Q: The target is an ERCC4 domain-containing protein from Collinsella, possibly a single domain of it: MTRIQIDTRQQVGKHANIDSWFDSHGIEYFYQKLDFGDYAEVDNGGNIVVDSKQDMQEVAGNVGHDHARFVRECDRAAEAGYRLYILVEEHPEYADRDLLATWVSGVCRRCRKCDPLESKCVARRFKPLNGPTLRKIIDRIEYDHGARFLFCDKRDTARVICNLLGVKYEE

The starting binder is a nanobody, numbered sequentially along its chain: QLQLVESGGGLVQAGGSMRLSCAASGSIPTIFVGWHRQAPGKQRELVAAITDDIIYYDDSVKGRFTISRDNTKNTVYLQMNSLKVEDTAVYYCARRTRVGGVKKYWGQGTQVTVSS

Predicted starting complex, target first:
Amino acid sequence: MTRIQIDTRQQVGKHANIDSWFDSHGIEYFYQKLDFGDYAEVDNGGNIVVDSKQDMQEVAGNVGHDHARFVRECDRAAEAGYRLYILVEEHPEYADRDLLATWVSGVCRRCRKCDPLESKCVARRFKPLNGPTLRKIIDRIEYDHGARFLFCDKRDTARVICNLLGVKYEE
Amino acid sequence: QLQLVESGGGLVQAGGSMRLSCAASGSIPTIFVGWHRQAPGKQRELVAAITDDIIYYDDSVKGRFTISRDNTKNTVYLQMNSLKVEDTAVYYCARRTRVGGVKKYWGQGTQVTVSS
């Protein structure tokens, strides 16, 4: 039997569907603090860890405002010999960087006082991050810090976690 | 299936203009149309794209290139003005559909050569 360790800092209710999916598919799991990431396999010497993000807006906050903290976590995982996957639960098509380049933040989508994909904002001191900039940042993080960004539908998150960690599940 | 045909390429002097066309055959709705280019020895790069509500231009072509579409002809255009020698490349049209998942379709490419 292969177990999944889930970081204790996961928000309550945010992952109830994942826990329910694990329960219904024969996955053994437990909550215990991880040094990095949200999900790890712990019985078979795996070197993979998964960190989940709810949407591209959360990614934008992490790699923008919280960039130093985010890349420090990527570096800690790489230094410990782990492959870190950033699994984004939104729009599996954003694995296509061309489509990602057209992503617009919620703030700019509602505002529309300027072209949201322009580099400067007419309404704010700092332009919200949008797809063109995020694409470049994500590519740089993957190259410089070793993390890999993956995208899935929210309904598939638990299955993708199992597949990434190499954990077999009952159909 | 979706088939894409690019046309409009050729030779043009620097400072000149050229219009590329990308016609699609088939009835599958597209969610993204993009123009890419690949110069010799370089990687293919996205130059311009159009969706239902967003138009994207690479910084290297902003203000000189305009993407547009004619939905009655299922055709997307790239108007290229103030052309430079560095715009020389094979230009490819790419479309994305959402039928069971996002699928990417490419045209054959059309050569654009800008002479000094």

Where does it sit?

A: On target helices and loops where acidic Glu93, Asp96 and Asp98 adjoin Leu99, Thr102, Val104 and Leu117. The structures and binding effects here are a model's plausible estimates, and none is measured. Each mutant is built on and compared with the reference, the best design so far.

Q: What about valine 102 to proline, in the binder's CDR3?

A: The valine touches target Glu93. Predicted binding is reduced, with no reliable pose. Proline may restrict the loop unfavorably.

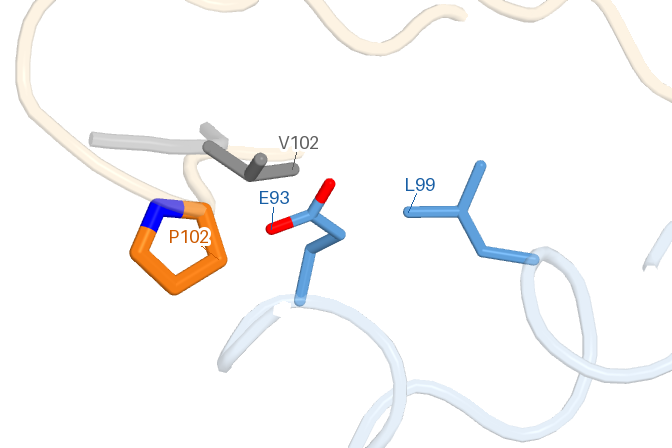
Valine 102 to proline, overlaid on the reference near Glu93 and Leu99, with the old side chain gray, the new orange and target residues blue. In every panel, a dashed line is a polar contact in that particular model; the text goes by what most predictions agree on, which may be fewer bonds.

Q: Phenylalanine 32 to valine, threonine 51 to isoleucine and tyrosine 56 to phenylalanine?

A: In CDR1, Phe32 rests against target Asp98, Leu99 and Thr102. In CDR2, Thr51 meets target Thr102, while Tyr56 touches Leu117 and Pro132 and hydrogen-bonds to Arg135. This mutant ranks lower. Its placement is uncertain, so contacts cannot explain why.

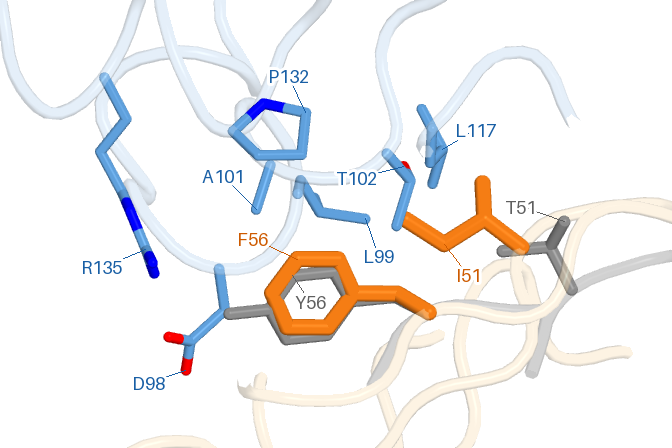
Tyrosine 56 to phenylalanine and threonine 51 to isoleucine, overlaid near target Thr102, Pro132 and Arg135.

Q: Phenylalanine 32 to serine, with aspartate 53 to serine?

A: Phe32 covers the target's Leu99 patch, and Asp53 grazes target Arg112. The predicted effect is negative. No dependable pose emerges, though serine plausibly offers too little packing surface.

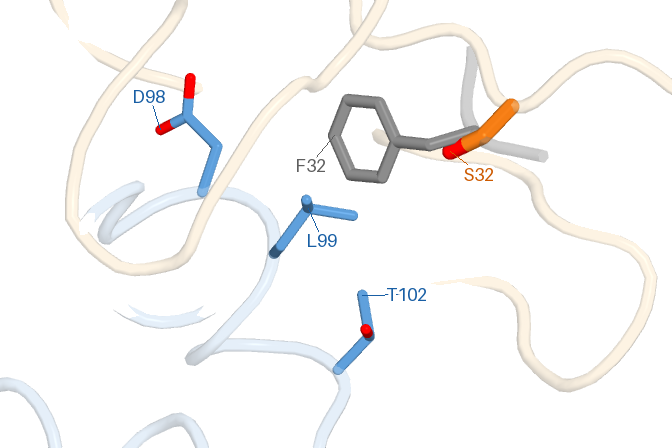
Phenylalanine 32 to serine, overlaid near target Asp98, Leu99 and Thr102.

Q: Phenylalanine 32 to leucine, with isoleucine 55 to tyrosine?

A: The same ring is replaced, along with a side chain that just brushes target Asp115 and Leu117. The pair is inferior by the score, and its contacts are unresolved.

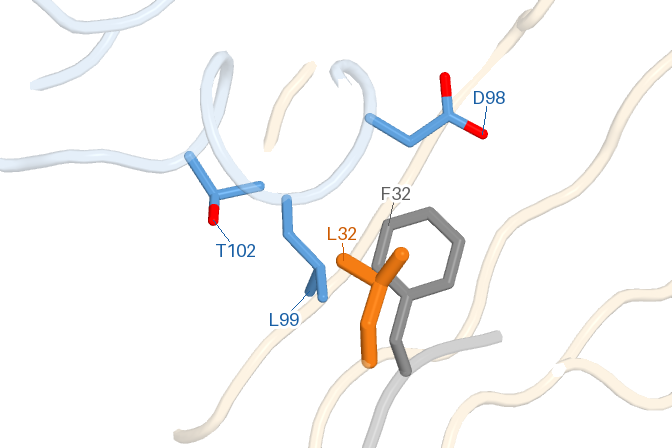
Phenylalanine 32 to leucine beside target Asp98, Leu99 and Thr102.

Q: Phenylalanine 32 to tyrosine, with isoleucine 54 to histidine?

A: Ile54 shares target Thr102 with Phe32 and also touches Val104 and Leu117. The result is a predicted loss, without a trustworthy pose. Added polarity may suit these surfaces poorly.

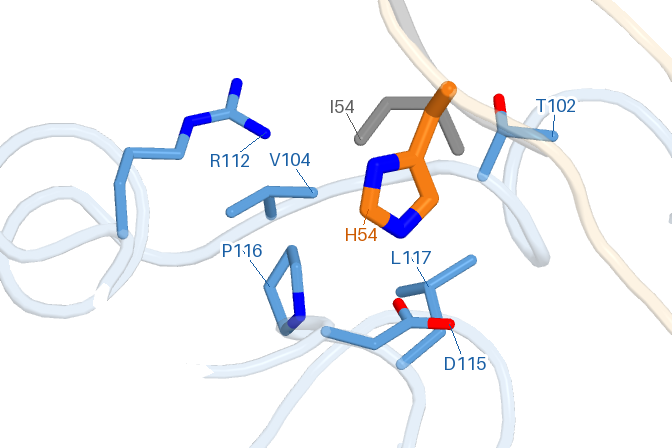
Isoleucine 54 to histidine, overlaid near target Thr102, Val104 and Leu117.

Q: Threonine 51 to arginine, isoleucine 54 to glutamine and arginine 96 to valine?

A: Thr51 and Ile54 both meet target Thr102. Arg96, in CDR3, forms salt bridges with target Asp96 and Asp98 and touches Leu99. Predicted binding is improved, and this becomes the reference.

Arg51 keeps the Thr102 contact, pairs with target Glu93 and hydrogen-bonds to His91 and Tyr94. Gln54 retains only Val104, and Val96 only Leu99. Binder Arg98 adds contacts with target Pro92 and Asp153. The new polar bonds may outweigh those lost, but no mutation is isolated.

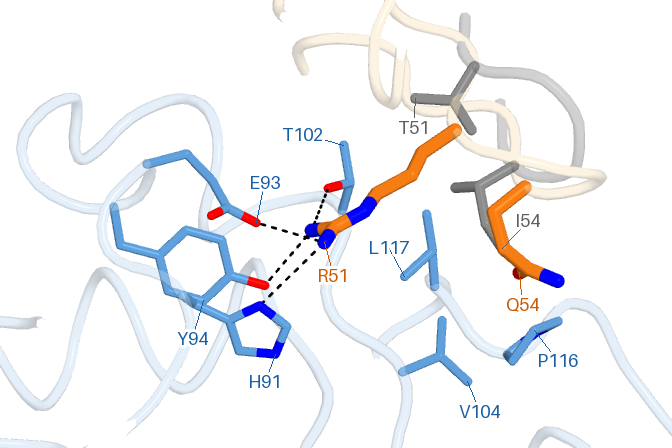
Isoleucine 54 to glutamine and threonine 51 to arginine near target Glu93, Tyr94 and Val104.

Q: Glutamine 54 back to isoleucine?

A: The glutamine touches just target Val104. There is a large predicted gain, giving a new reference. Ile54 also reaches target Thr102 and Leu117, and binder Tyr56 regains Leu117. A branched hydrocarbon probably fits this mostly nonpolar patch better than an amide.

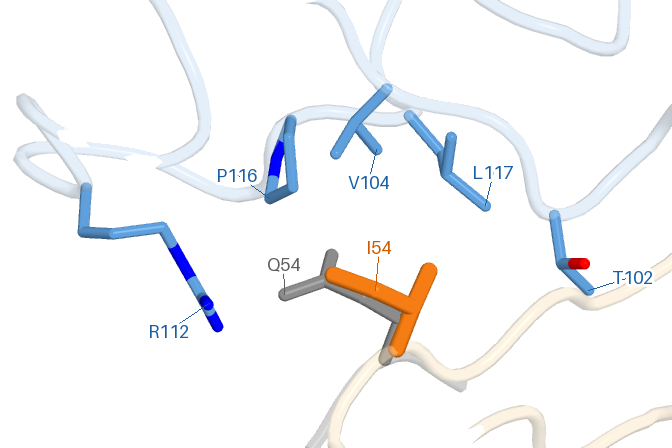
Glutamine 54 to isoleucine beside target Thr102, Val104 and Leu117.

Q: Phenylalanine 32 to leucine, valine 102 to leucine and lysine 104 to tyrosine?

A: Here Phe32 touches target Leu99, Val102 meets Pro92 and Glu93, and CDR3's Lys104 forms a salt bridge with Asp96. The combination ranks lower. Both leucines contact target Leu99, Leu102 keeps Glu93, and Tyr104 hydrogen-bonds to Asp96. Losing either the ring at 32 or the charge pair could matter.

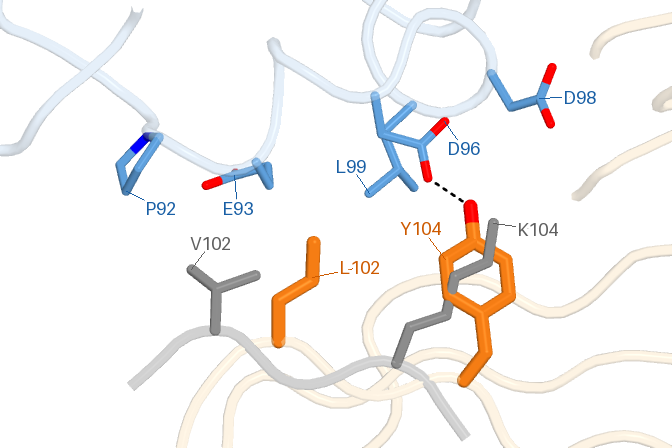
Lysine 104 to tyrosine and valine 102 to leucine near target Glu93, Asp96 and Leu99.

Q: Arginine 51 to tyrosine, isoleucine 54 to tyrosine and isoleucine 55 to tryptophan?

A: Arg51 bonds to target Glu93 and Tyr94, Ile54 covers the Val104 patch, and Ile55 skims Leu117. Predicted binding is greatly reduced. The binder cannot be placed reliably; three bulky aromatics may crowd CDR2.

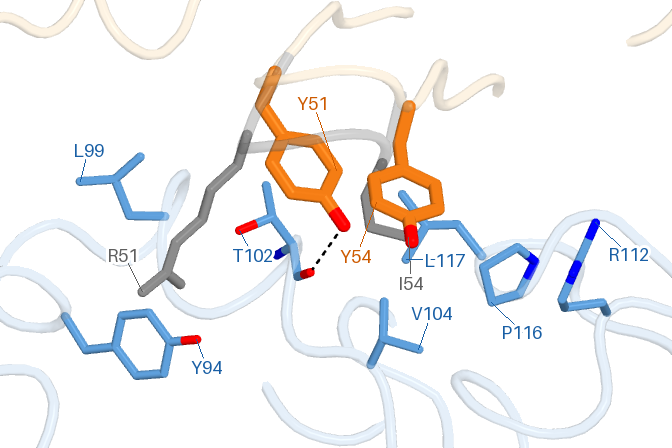
Isoleucine 54 to tyrosine and arginine 51 to tyrosine near target Tyr94, Val104 and Leu117.

Q: Valine 102 to leucine alone?

A: The valine lies against target Pro92 and Glu93. Predicted binding is essentially unchanged, and the reference keeps valine. Leucine holds Glu93 but loses Pro92, suggesting that contact is dispensable.

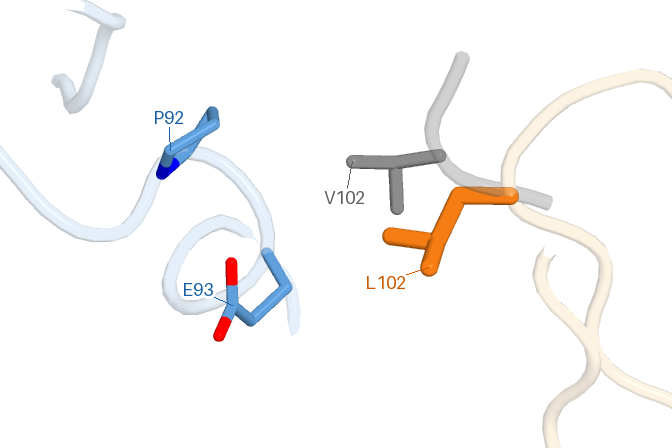
Valine 102 to leucine beside target Pro92 and Glu93.

Q: Isoleucine 31 to phenylalanine, with lysine 104 to tyrosine?

A: Ile31, in CDR1, touches target Glu93, and Lys104 pairs with Asp96. This mutant is superior by the score and becomes the reference. Both new rings reach target Leu99, while Phe31 keeps Glu93 and Tyr104 hydrogen-bonds to Asp96. Binder Phe32 regains Asp98 and Thr102. Aromatic packing around Leu99 is a likely reason, though neither mutation can take sole credit.

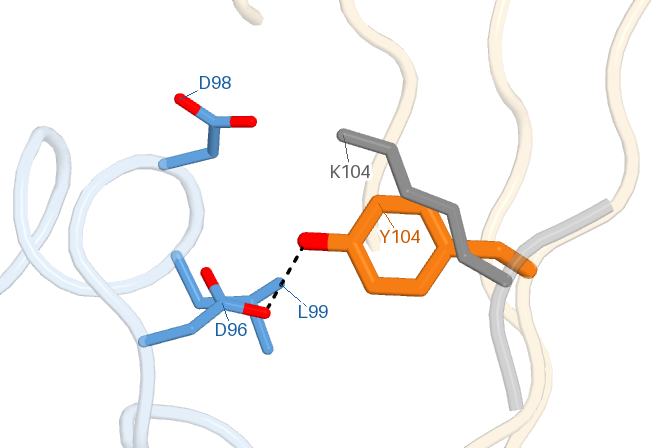
Lysine 104 to tyrosine beside target Asp96, Asp98 and Leu99.

Q: Isoleucine 54 to glycine, arginine 98 to serine and tyrosine 104 to arginine?

A: Ile54 spans target Thr102, Val104, Pro116 and Leu117, Arg98 pairs with Glu93, and Tyr104 meets Asp96 and Leu99. A large predicted loss follows. The pose is uncertain, but removing packing and a salt bridge together is plausibly costly.

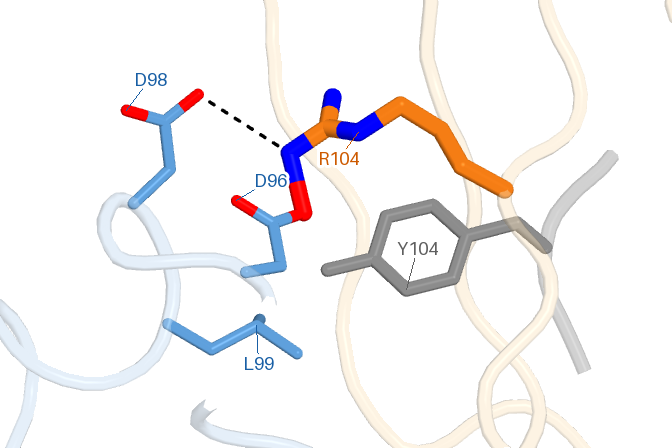
Tyrosine 104 to arginine beside target Asp96, Asp98 and Leu99.

Q: Phenylalanine 32 to arginine, with tyrosine 104 to serine?

A: Both rings lean on target Leu99, and Tyr104 bonds to Asp96. The predicted effect is strongly negative, with no clear placement. Despite the nearby acids, Leu99 probably needs nonpolar cover.

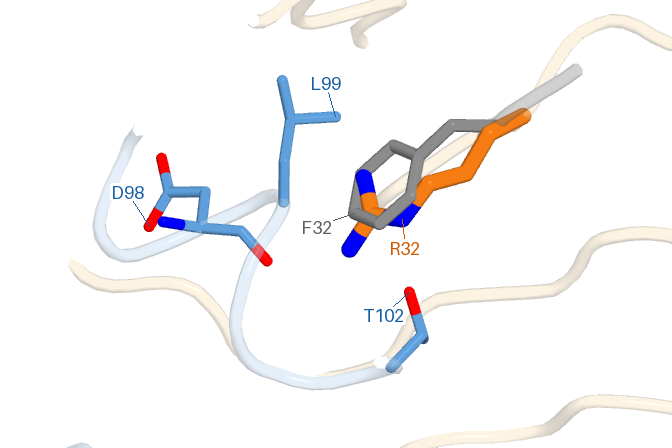
Phenylalanine 32 to arginine, overlaid near target Asp98, Leu99 and Thr102.

Q: Phenylalanine 32 to leucine, with valine 102 to leucine?

A: Phe32 spans target Asp98, Leu99 and Thr102, while Val102 meets Pro92 and Glu93. Predicted binding is reduced. Leu32 keeps only target Leu99, and Leu102 touches Glu93 and Leu99. Since Leu102 alone is neutral in an earlier reference, the missing ring is the likelier cause.

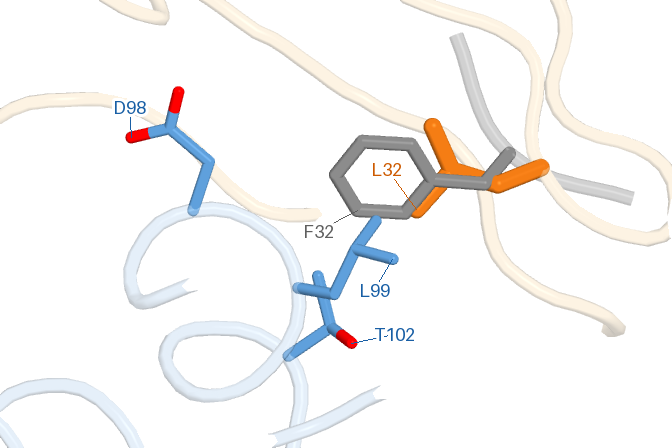
Phenylalanine 32 to leucine near target Asp98, Leu99 and Thr102.

Q: Arginine 51 to leucine?

A: The arginine hydrogen-bonds to target Tyr94, Thr102 and the backbone of Glu93. This mutant ranks far lower. Leucine still touches Thr102, but its side chain cannot make those bonds, which probably explains the drop.

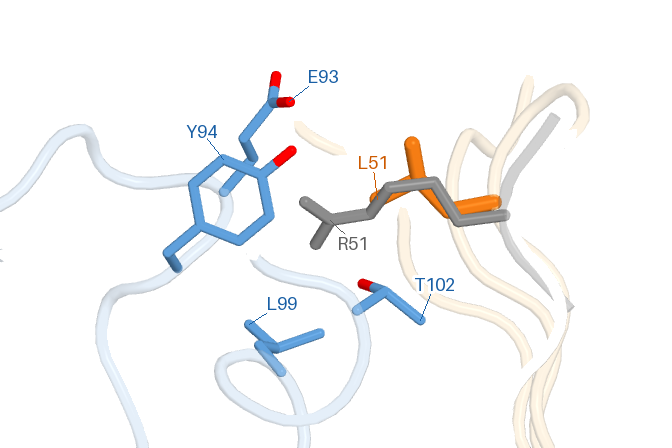
Arginine 51 to leucine beside target Glu93, Tyr94 and Thr102.

Q: Arginine 51 to lysine, arginine 98 to serine and valine 102 to leucine?

A: All three original residues contact target Glu93, with Arg51 also bonding to Tyr94 and Thr102. The predicted loss is large. Lys51 touches Thr102 but bonds only to Tyr94, Ser98 makes no lasting contact, and Leu102 touches Glu93. Charge alone at 51 may be insufficient, although the lost Arg98 salt bridge could also be responsible.

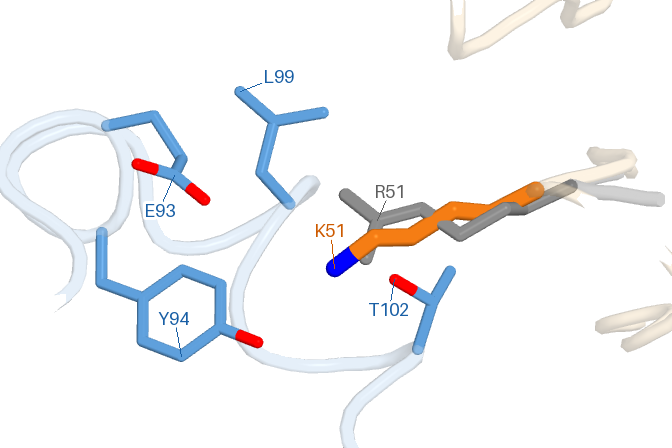
Arginine 51 to lysine beside target Glu93, Tyr94 and Thr102.

Q: Which design ranks highest overall?

A: The one carrying isoleucine 31 to phenylalanine, threonine 51 to arginine, arginine 96 to valine and lysine 104 to tyrosine: QLQLVESGGGLVQAGGSMRLSCAASGSIPTFFVGWHRQAPGKQRELVAAIRDDIIYYDDSVKGRFTISRDNTKNTVYLQMNSLKVEDTAVYYCARVTRVGGVKYYWGQGTQVTVSS

It ranks far higher than the start, with a confidently predicted interface.

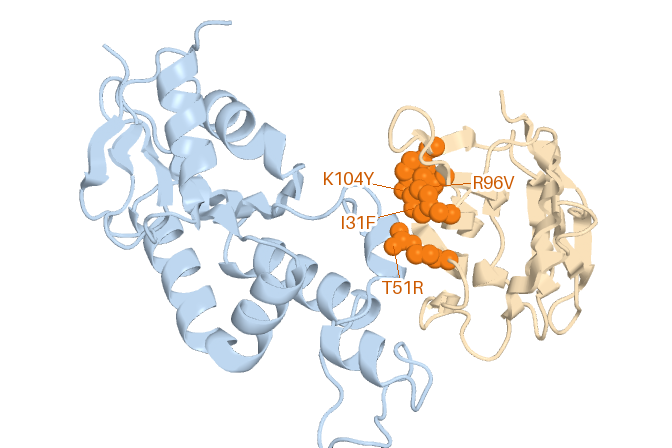
The final complex, with the target pale blue, the binder pale orange and side chains differing from the start as orange spheres.

Q: What does this target want from a binder?

A: The predictions most clearly favor arginine at 51, bonding to target Glu93, Tyr94 and Thr102, and nonpolar isoleucine at 54, against target Val104 and Leu117. Combined mutations support aromatics at 31, 32 and 104 around target Leu99. Binder Val96 also touches Leu99, Arg98 pairs with Glu93 and Tyr56 bonds to Arg135, though their separate contributions are untested.

Binder position 102 tolerates leucine as well as valine. The predictions disfavor proline there, leucine at 51, glutamine at 54, and combinations that replace Phe32 or load CDR2 with large rings.